# Exploring an antibody interface with a bacterial XRE family regulator

The target is an XRE family transcriptional regulator from bacteria: MPTSKRPASDARKVFGIRLREARWERDLTLEDVAEKADMNWSYIAQVERGERNVSIDNLAALADAVDMALPDLLQPLPAGTDDQKTQAVSKKKKQTNG

The starting binder is an antibody Fv, made of heavy (HC) and light (LC) variable domains: VH: EVQLVESGGGLVQPGGSLRLSCAASGYTSSSGITHWVRQAPGKGLEWIGGIRTGSGKTIFSPKFKGRFTISADTSKNTAYLQMNSLRAEDTAVYYCAREDFLDDRTYWGQGTLVTVSS VL: DIQMTQSPSSLSASVGDRVTITCRASSSSIYYEVHWYQQKPGKAPKLLIYSDNRLLSGVPSRFSGSRSGTDFTLTISSLQPEDFATYYCQQGHDPTLPWTFGQGTKVEIK

The site centers on a target helix bearing Arg20 and Trp24, continues into a loop at Asp27, and reaches across to the helical residues Trp41 and Arg49. Initially, the HC gathers around Trp24 and forms salt bridges to Arg20 and Asp27, while the LC covers Trp41 and shares Arg49.

Binder residues are marked HC or LC, and unmarked residues belong to the target. Numbering runs sequentially along each chain, without an antibody numbering scheme. All structures and effects on binding here are computed, and none has been tested at the bench. Each mutant is compared with the working design, the best one up to that point.

## HC R52L

Q: What happens when leucine replaces this CDR-H2 arginine?

A: HC R52L is predicted to bind more tightly. The arginine formed a salt bridge with Asp27 and a hydrogen bond to the Trp24 backbone. Leucine gives up both and rests against Trp24, whose broad ring plausibly suits a nonpolar neighbor.

The binder also resettles. HC Glu99 leaves Trp24, while new hydrogen bonds join HC Ser31 to Glu21, HC Ser55 to Glu25, and HC Lys57 to the Trp24 backbone. This becomes the working design.

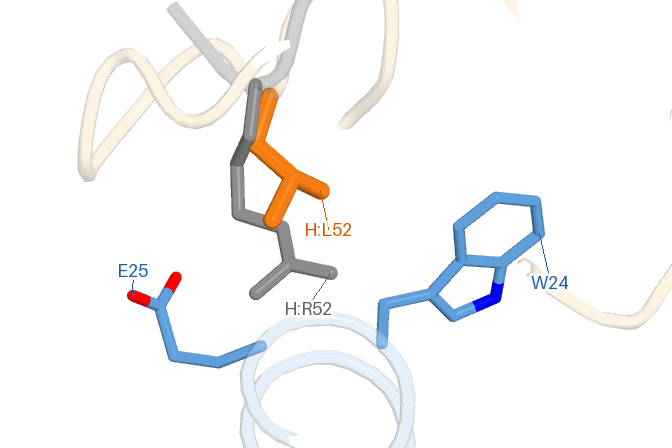
HC R52L near target Trp24 and Glu25, with the old binder overlaid on the new pose, the old side chain gray, the new one orange and target residues blue. In every panel, a dashed line is a polar contact in that particular model; the text counts only contacts that most of the models share.

## LC R54Y + D94L

Q: How does the LC fare with two charges removed?

A: LC R54Y + D94L is predicted to bind much more weakly. In CDR-L2, tyrosine escapes the arginine's like-charge encounter with Arg49, but loses its salt bridge to Glu51 and only grazes Gln46. In CDR-L3, position 94 trades contact with Thr29 for Trp24. HC Lys57 also loses its hydrogen bonds to the target backbone. The missing polar contacts may explain the drop, though either change could be responsible.

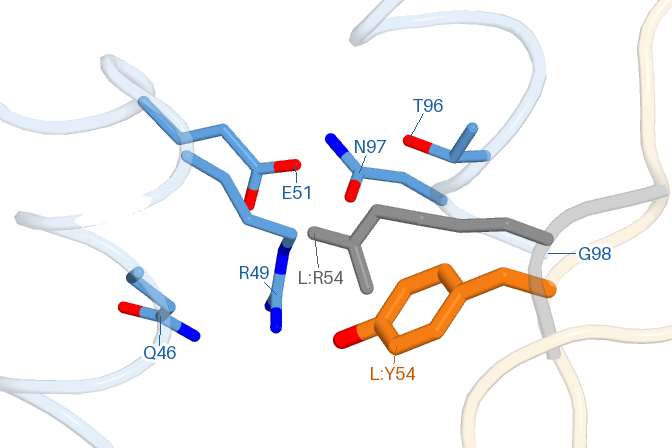
LC R54Y with target residues including Gln46, Arg49 and Glu51.

## HC D104E

Q: Does the length of this CDR-H3 acid matter?

A: HC D104E is predicted to bind more weakly. Glutamate keeps the aspartate's salt bridges to Lys13 and Arg20 but loses its contact with Arg49, and LC Arg67 comes away from Trp41. With the charge unchanged, the shorter side chain seems to fit better among these basic residues.

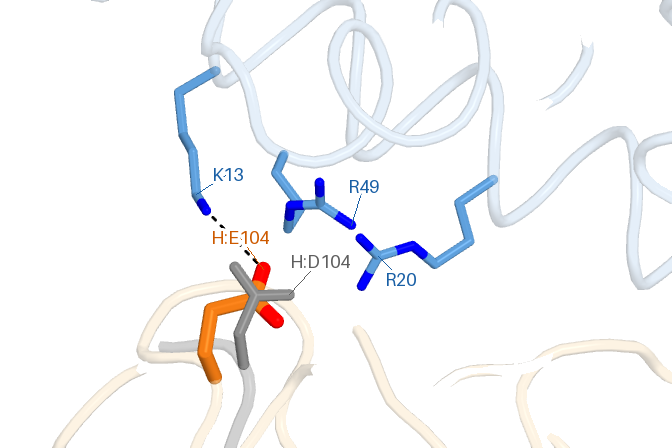
HC D104E with target Lys13, Arg20 and Arg49.

## HC S30K + L52I

Q: What about a lysine in CDR-H1 and an isoleucine in CDR-H2?

A: Predicted binding is far weaker for HC S30K + L52I. HC Ser30 lay against Pro78 and HC Leu52 against Trp24, but the mutant yields no reliable docked structure. Lysine adds length and charge, and isoleucine branches closer to the backbone. Either might disturb the fit, but there are no dependable new contacts to check.

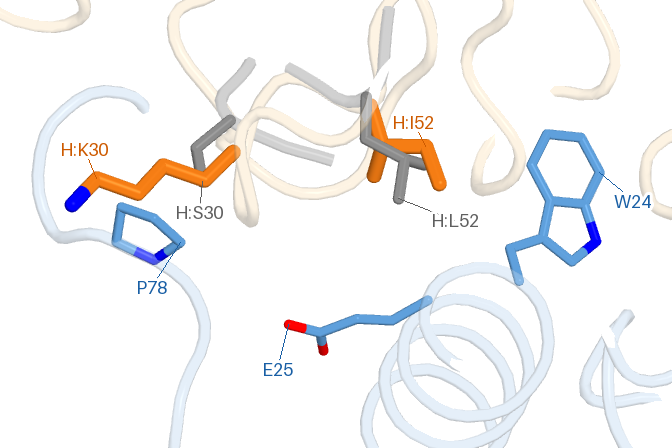
HC S30K + L52I with target Trp24, Glu25 and Pro78.

## HC S29N + I33L

Q: How do two modest CDR-H1 changes play out?

A: HC S29N + I33L is expected to bind more weakly. Leucine still meets Trp24, as isoleucine did, while asparagine loses the serine's faint touch on Lys85. The binder moves, breaking contacts from HC Phe101 to Lys13, LC Glu33 to Trp41, and LC Ser51 to Arg49. Small changes in one loop can apparently be felt across the interface.

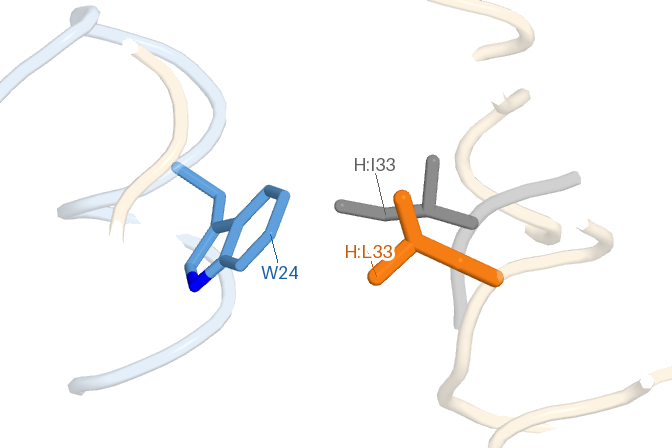
HC I33L beside target Trp24.

## HC S29I + I33Q

Q: What if those positions exchange polar and nonpolar character?

A: HC S29I + I33Q is predicted to bind much more weakly, and the model cannot place it with confidence. Glutamine puts a polar amide where isoleucine lay against Trp24, which could be costly. However, HC Ser29, previously just brushing Lys85, changes too, so the cause stays open.

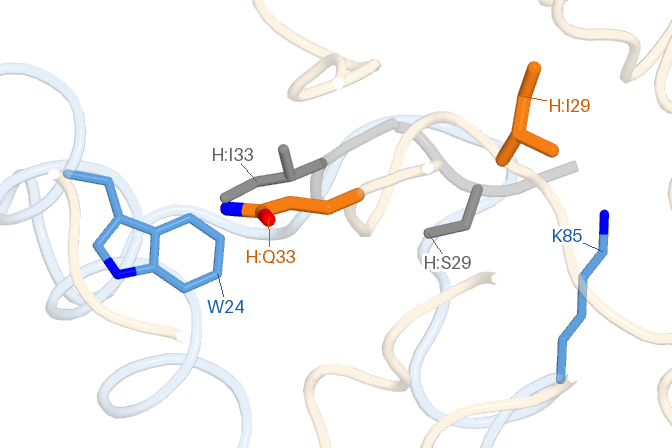
HC S29I + I33Q with target Trp24 and Lys85.

## LC H93N + T96S

Q: What do smaller side chains do in CDR-L3?

A: LC H93N + T96S leaves predicted binding about the same. Asparagine preserves the histidine's backbone hydrogen bond to Arg23 and adds contact with Leu30. Serine, lacking threonine's methyl group, reduces the contact with Asp27 to a light touch there and at Thr29. A small gain and loss may cancel, and neither change is carried forward.

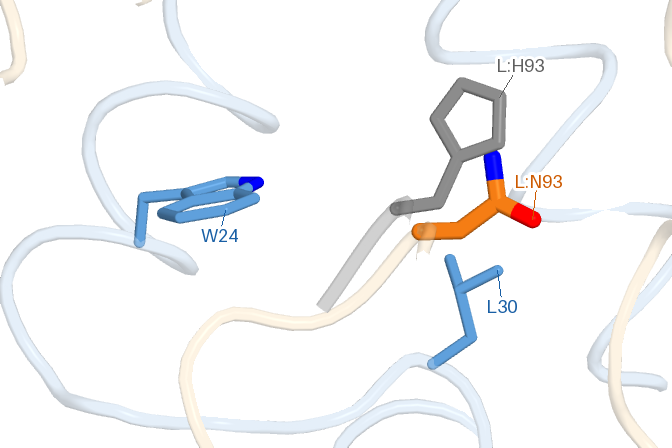
LC H93N with target Trp24 and Leu30.

## HC S31G + LC P95L

Q: What follows from replacing a CDR-H1 serine and a CDR-L3 proline?

A: HC S31G + LC P95L is predicted to bind far more weakly, with no trustworthy arrangement of the complex. Glycine removes the hydroxyl that bonded to Glu21, and leucine replaces a rigid ring nestled against Trp24, Asp27 and Leu28. Both changes could also loosen their loops, and their effects cannot be separated.

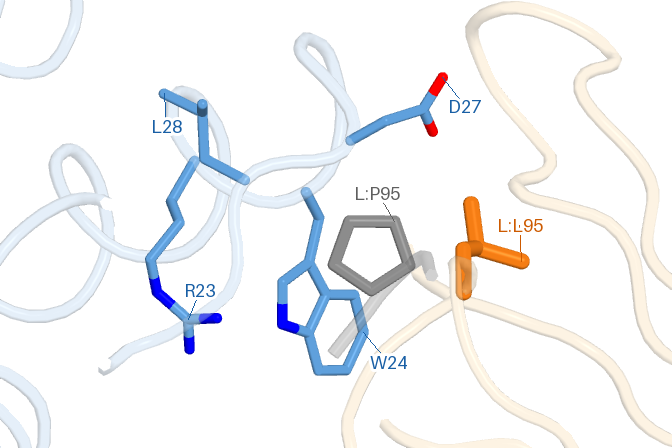
LC P95L with target Arg23, Trp24, Asp27 and Leu28.

## HC S29I + LC E33V

Q: How does a branched, nonpolar residue in each CDR1 perform?

A: The models have HC S29I + LC E33V binding much more weakly. LC Glu33 lay against Trp41 and formed a salt bridge with Arg49, whereas valine makes no lasting contact. Neither does HC Ile29, whose predecessor skimmed Lys85. The binder shifts, and HC Ser31 and HC Lys57 lose hydrogen bonds. The missing salt bridge is a plausible cause, although HC S29I also appeared in an earlier large drop.

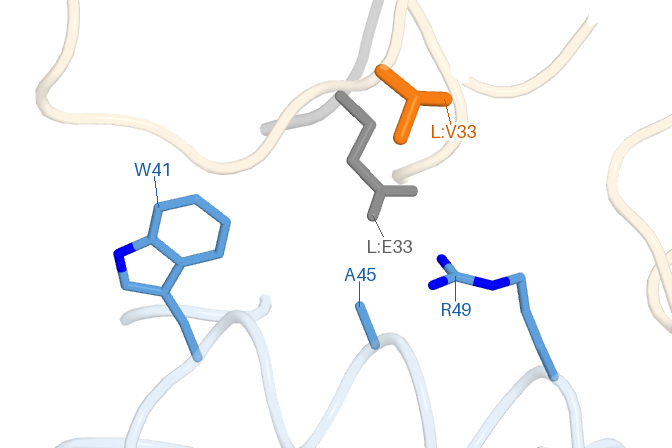
LC E33V with target Trp41, Ala45 and Arg49.

## HC S55Y + K57R

Q: What do larger side chains do in CDR-H2?

A: HC S55Y + K57R is predicted to bind more weakly. Tyrosine lies against Glu21 and Glu25, moving the serine's hydrogen bond from Glu25 to Glu21. Arginine keeps the Asp27 salt bridge and touches Trp24, but loses the lysine's hydrogen bonds to the backbone of Trp24 and Glu25. LC contacts with Arg23, Trp41 and Arg49 also go, suggesting that the extra bulk unsettles the wider fit.

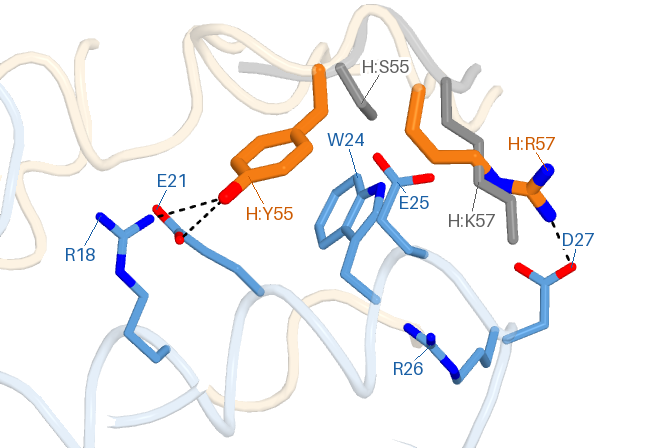
HC S55Y + K57R with target residues including Glu21, Trp24, Glu25 and Asp27.

## LC Y31W

Q: Does ring size matter at this CDR-L1 position?

A: LC Y31W makes little difference to predicted binding. Tyrosine contacted Glu31 and Trp41, while tryptophan only skims Trp41. LC Ser51 and LC Arg67 lose their contacts, but HC Leu102 reaches Lys13 and LC Tyr32 reaches Leu30, perhaps compensating. The working design keeps tyrosine.

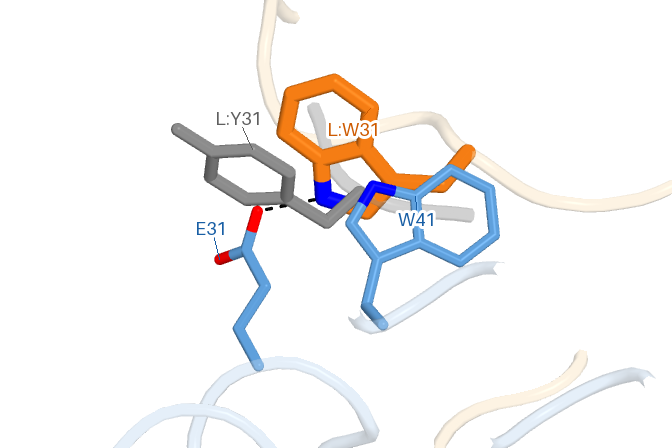
LC Y31W with target Glu31 and Trp41.

## HC S29R + S55M

Q: What happens when two HC serines become long, flexible residues?

A: Weaker binding is predicted for HC S29R + S55M. In CDR-H1, arginine merely exchanges a glancing contact with Lys85 for one with Thr81. In CDR-H2, methionine touches Glu21 but cannot replace the serine's hydrogen bond to Glu25. As the binder repositions, HC Leu52 leaves Trp24 and HC Lys57 loses its bonds to the target backbone, so disruption around CDR-H2 is a likely contributor.

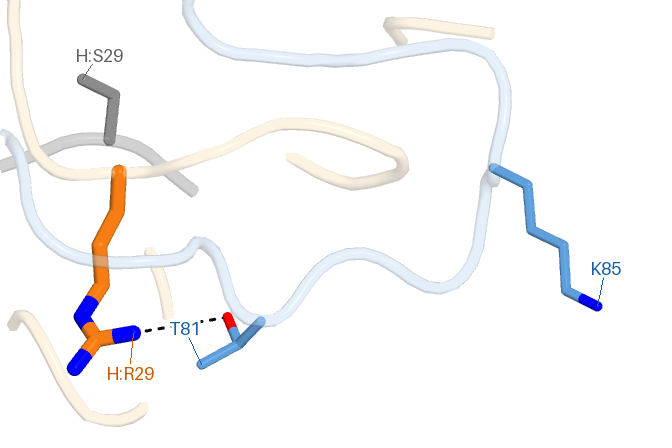
HC S29R with target Thr81 and Lys85.

## LC D94E

Q: How does a longer acid behave in CDR-L3?

A: LC D94E is predicted to bind more weakly. Glutamate keeps the aspartate's contact with Thr29 and adds a salt bridge to Arg23 and a hydrogen bond to the Leu30 backbone. It also approaches the negatively charged Glu31, while HC Lys57 and HC Phe101 lose hydrogen bonds. Repulsion and these distant losses may outweigh the local gains.

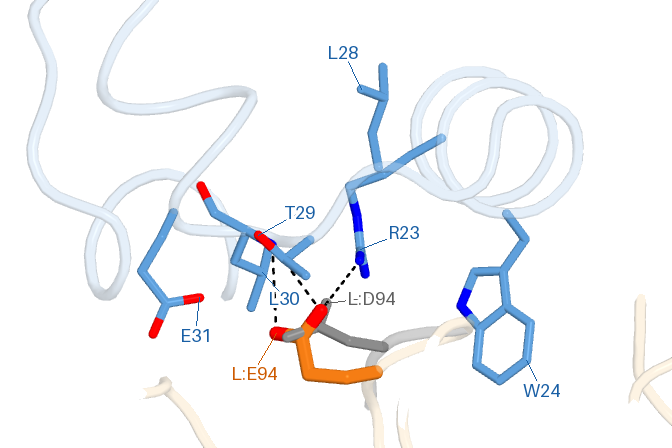
LC D94E with target residues including Arg23, Thr29, Leu30 and Glu31.

## LC Y32F + H93N

Q: What does LC H93N do when paired with a CDR-L1 change?

A: LC Y32F + H93N is predicted to bind more tightly. Phenylalanine drops tyrosine's hydroxyl and remains only lightly in touch with Trp41. Asparagine keeps the backbone hydrogen bond to Arg23, adds one to Trp24, and contacts Leu30. Those additions may help, but LC H93N was neutral alongside LC T96S, so the credit belongs to the pair. Both changes join the working design.

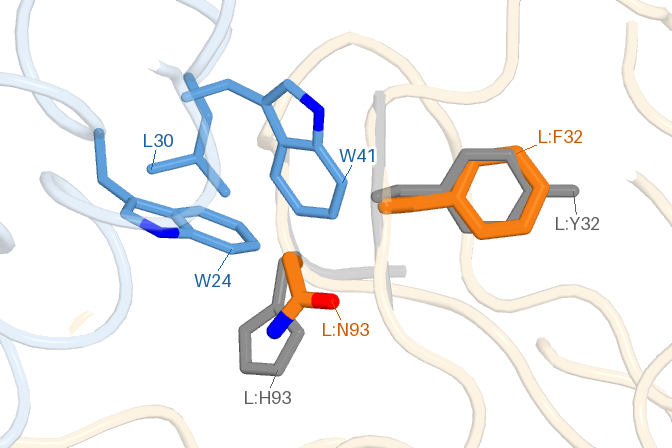
LC Y32F + H93N with target Trp24, Leu30 and Trp41.

## HC G54N + F101W

Q: What comes of adding an amide to CDR-H2 and enlarging a CDR-H3 ring?

A: HC G54N + F101W is predicted to bind more tightly. Glycine had no consistent contact, whereas asparagine hydrogen-bonds to Glu21 and meets Pro78. Tryptophan retains phenylalanine's backbone bond to Lys13 and its contacts with Ile17, Arg20 and Glu21, and also reaches Trp24.

LC Asn93 loses its bond to Trp24, but HC residues 26–28 now engage Gly80 and Thr81, largely through backbone hydrogen bonds. Fuller coverage of the helix and this loop probably helps, though neither change is tested alone. Both are carried forward.

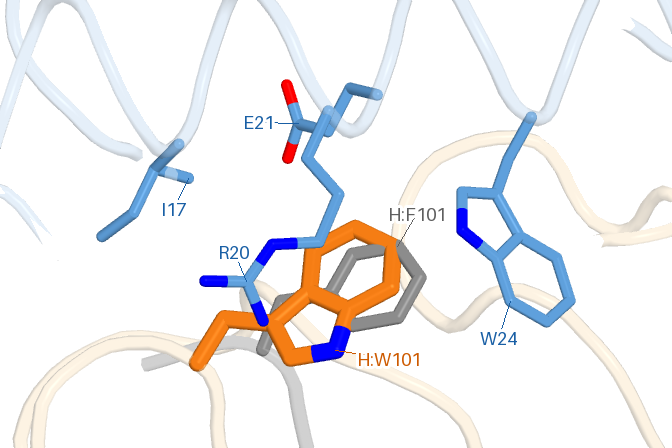
HC F101W with target Ile17, Arg20, Glu21 and Trp24.

## HC S30D + LC D94N

Q: What if CDR-H1 gains a negative charge and CDR-L3 loses one?

A: Predicted binding is essentially unchanged for HC S30D + LC D94N. LC Asp94 by now forms a salt bridge with Arg23. Asparagine substitutes a hydrogen bond and keeps the Thr29 and Leu30 contacts, suggesting that charge is not essential here. HC Asp30 grazes Glu21 instead of residues 78–80, and several CDR-H1 contacts with that loop disappear without evident cost. Neither change is kept.

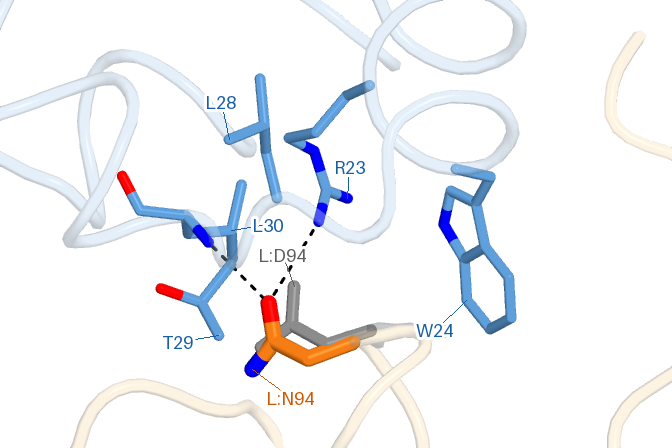
LC D94N with target residues including Arg23, Thr29 and Leu30.

## HC L52M + LC Y50H

Q: How do a CDR-H2 methionine and an LC framework histidine compare?

A: HC L52M + LC Y50H is predicted to bind about as well as the working design. Methionine contacts Trp24 as leucine did, consistent with both offering nonpolar surface. Histidine brushes Arg49, where tyrosine had no persistent contact, and HC Asp104 loses its Arg20 salt bridge. The working design stays as it is.

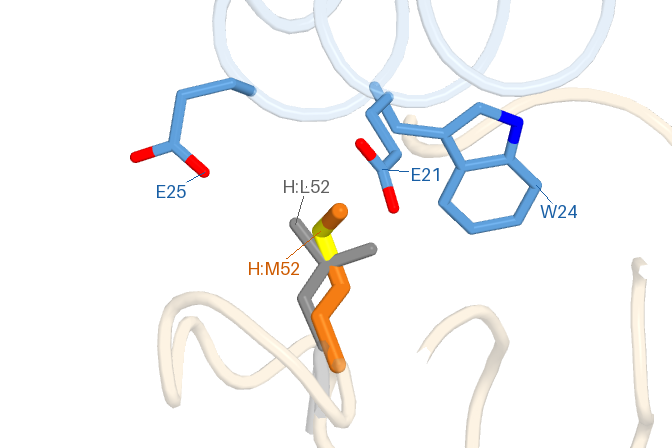
HC L52M with target Glu21, Trp24 and Glu25.

## The resulting design

The best design combines HC R52L + G54N + F101W with LC Y32F + H93N. It has a confidently modeled interface and is predicted to bind much more tightly than the starting antibody.

Its sequence is: VH: EVQLVESGGGLVQPGGSLRLSCAASGYTSSSGITHWVRQAPGKGLEWIGGILTNSGKTIFSPKFKGRFTISADTSKNTAYLQMNSLRAEDTAVYYCAREDWLDDRTYWGQGTLVTVSS VL: DIQMTQSPSSLSASVGDRVTITCRASSSSIYFEVHWYQQKPGKAPKLLIYSDNRLLSGVPSRFSGSRSGTDFTLTISSLQPEDFATYYCQQGNDPTLPWTFGQGTKVEIK

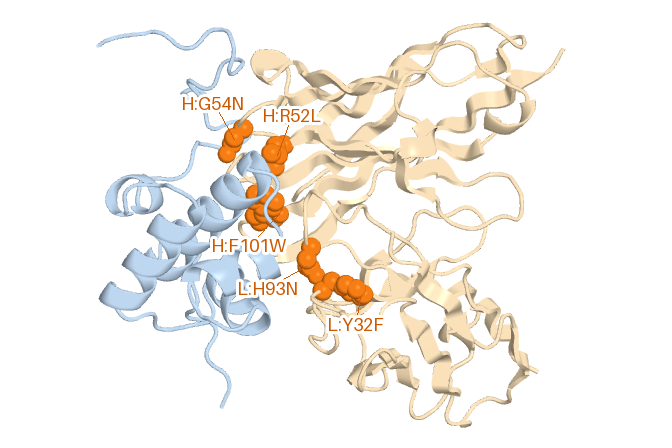
The whole complex, with the target pale blue, the binder pale orange and side chains that differ from the start shown as orange spheres.

## What this target wants from a binder

The predictions favor a nonpolar surround for Trp24, supplied by HC Ile33, HC Leu52, HC Ile59, HC Trp101 and LC Pro95. Shape appears to matter: methionine is tolerated at HC 52 in one pairing, while the mutant with isoleucine there fares badly.

Along the same helix, the models favor compact hydrogen-bonding residues at HC 31, 54 and 55, facing Glu21 and Glu25. HC Lys57 links Asp27 with the nearby backbone, and HC Asp104 serves Lys13 and Arg20. CDR-H1 extends the interface to residues 77–81.

On the LC side, the favored arrangement has an aromatic residue at 31 beside Trp41, glutamate at 33 for Arg49, and arginine at 54 for Glu51. It pairs LC Phe32 with LC Asn93, and keeps a short polar residue, aspartate or asparagine, at LC 94 near Arg23.

The predictions argue against lengthening the acids at HC 104 and LC 94. With less certainty, since these changes came in pairs, they also discourage bulk at HC 55, replacing HC Ser29, HC Ile33 or LC Pro95, and removing the LC salt bridges to Arg49 and Glu51.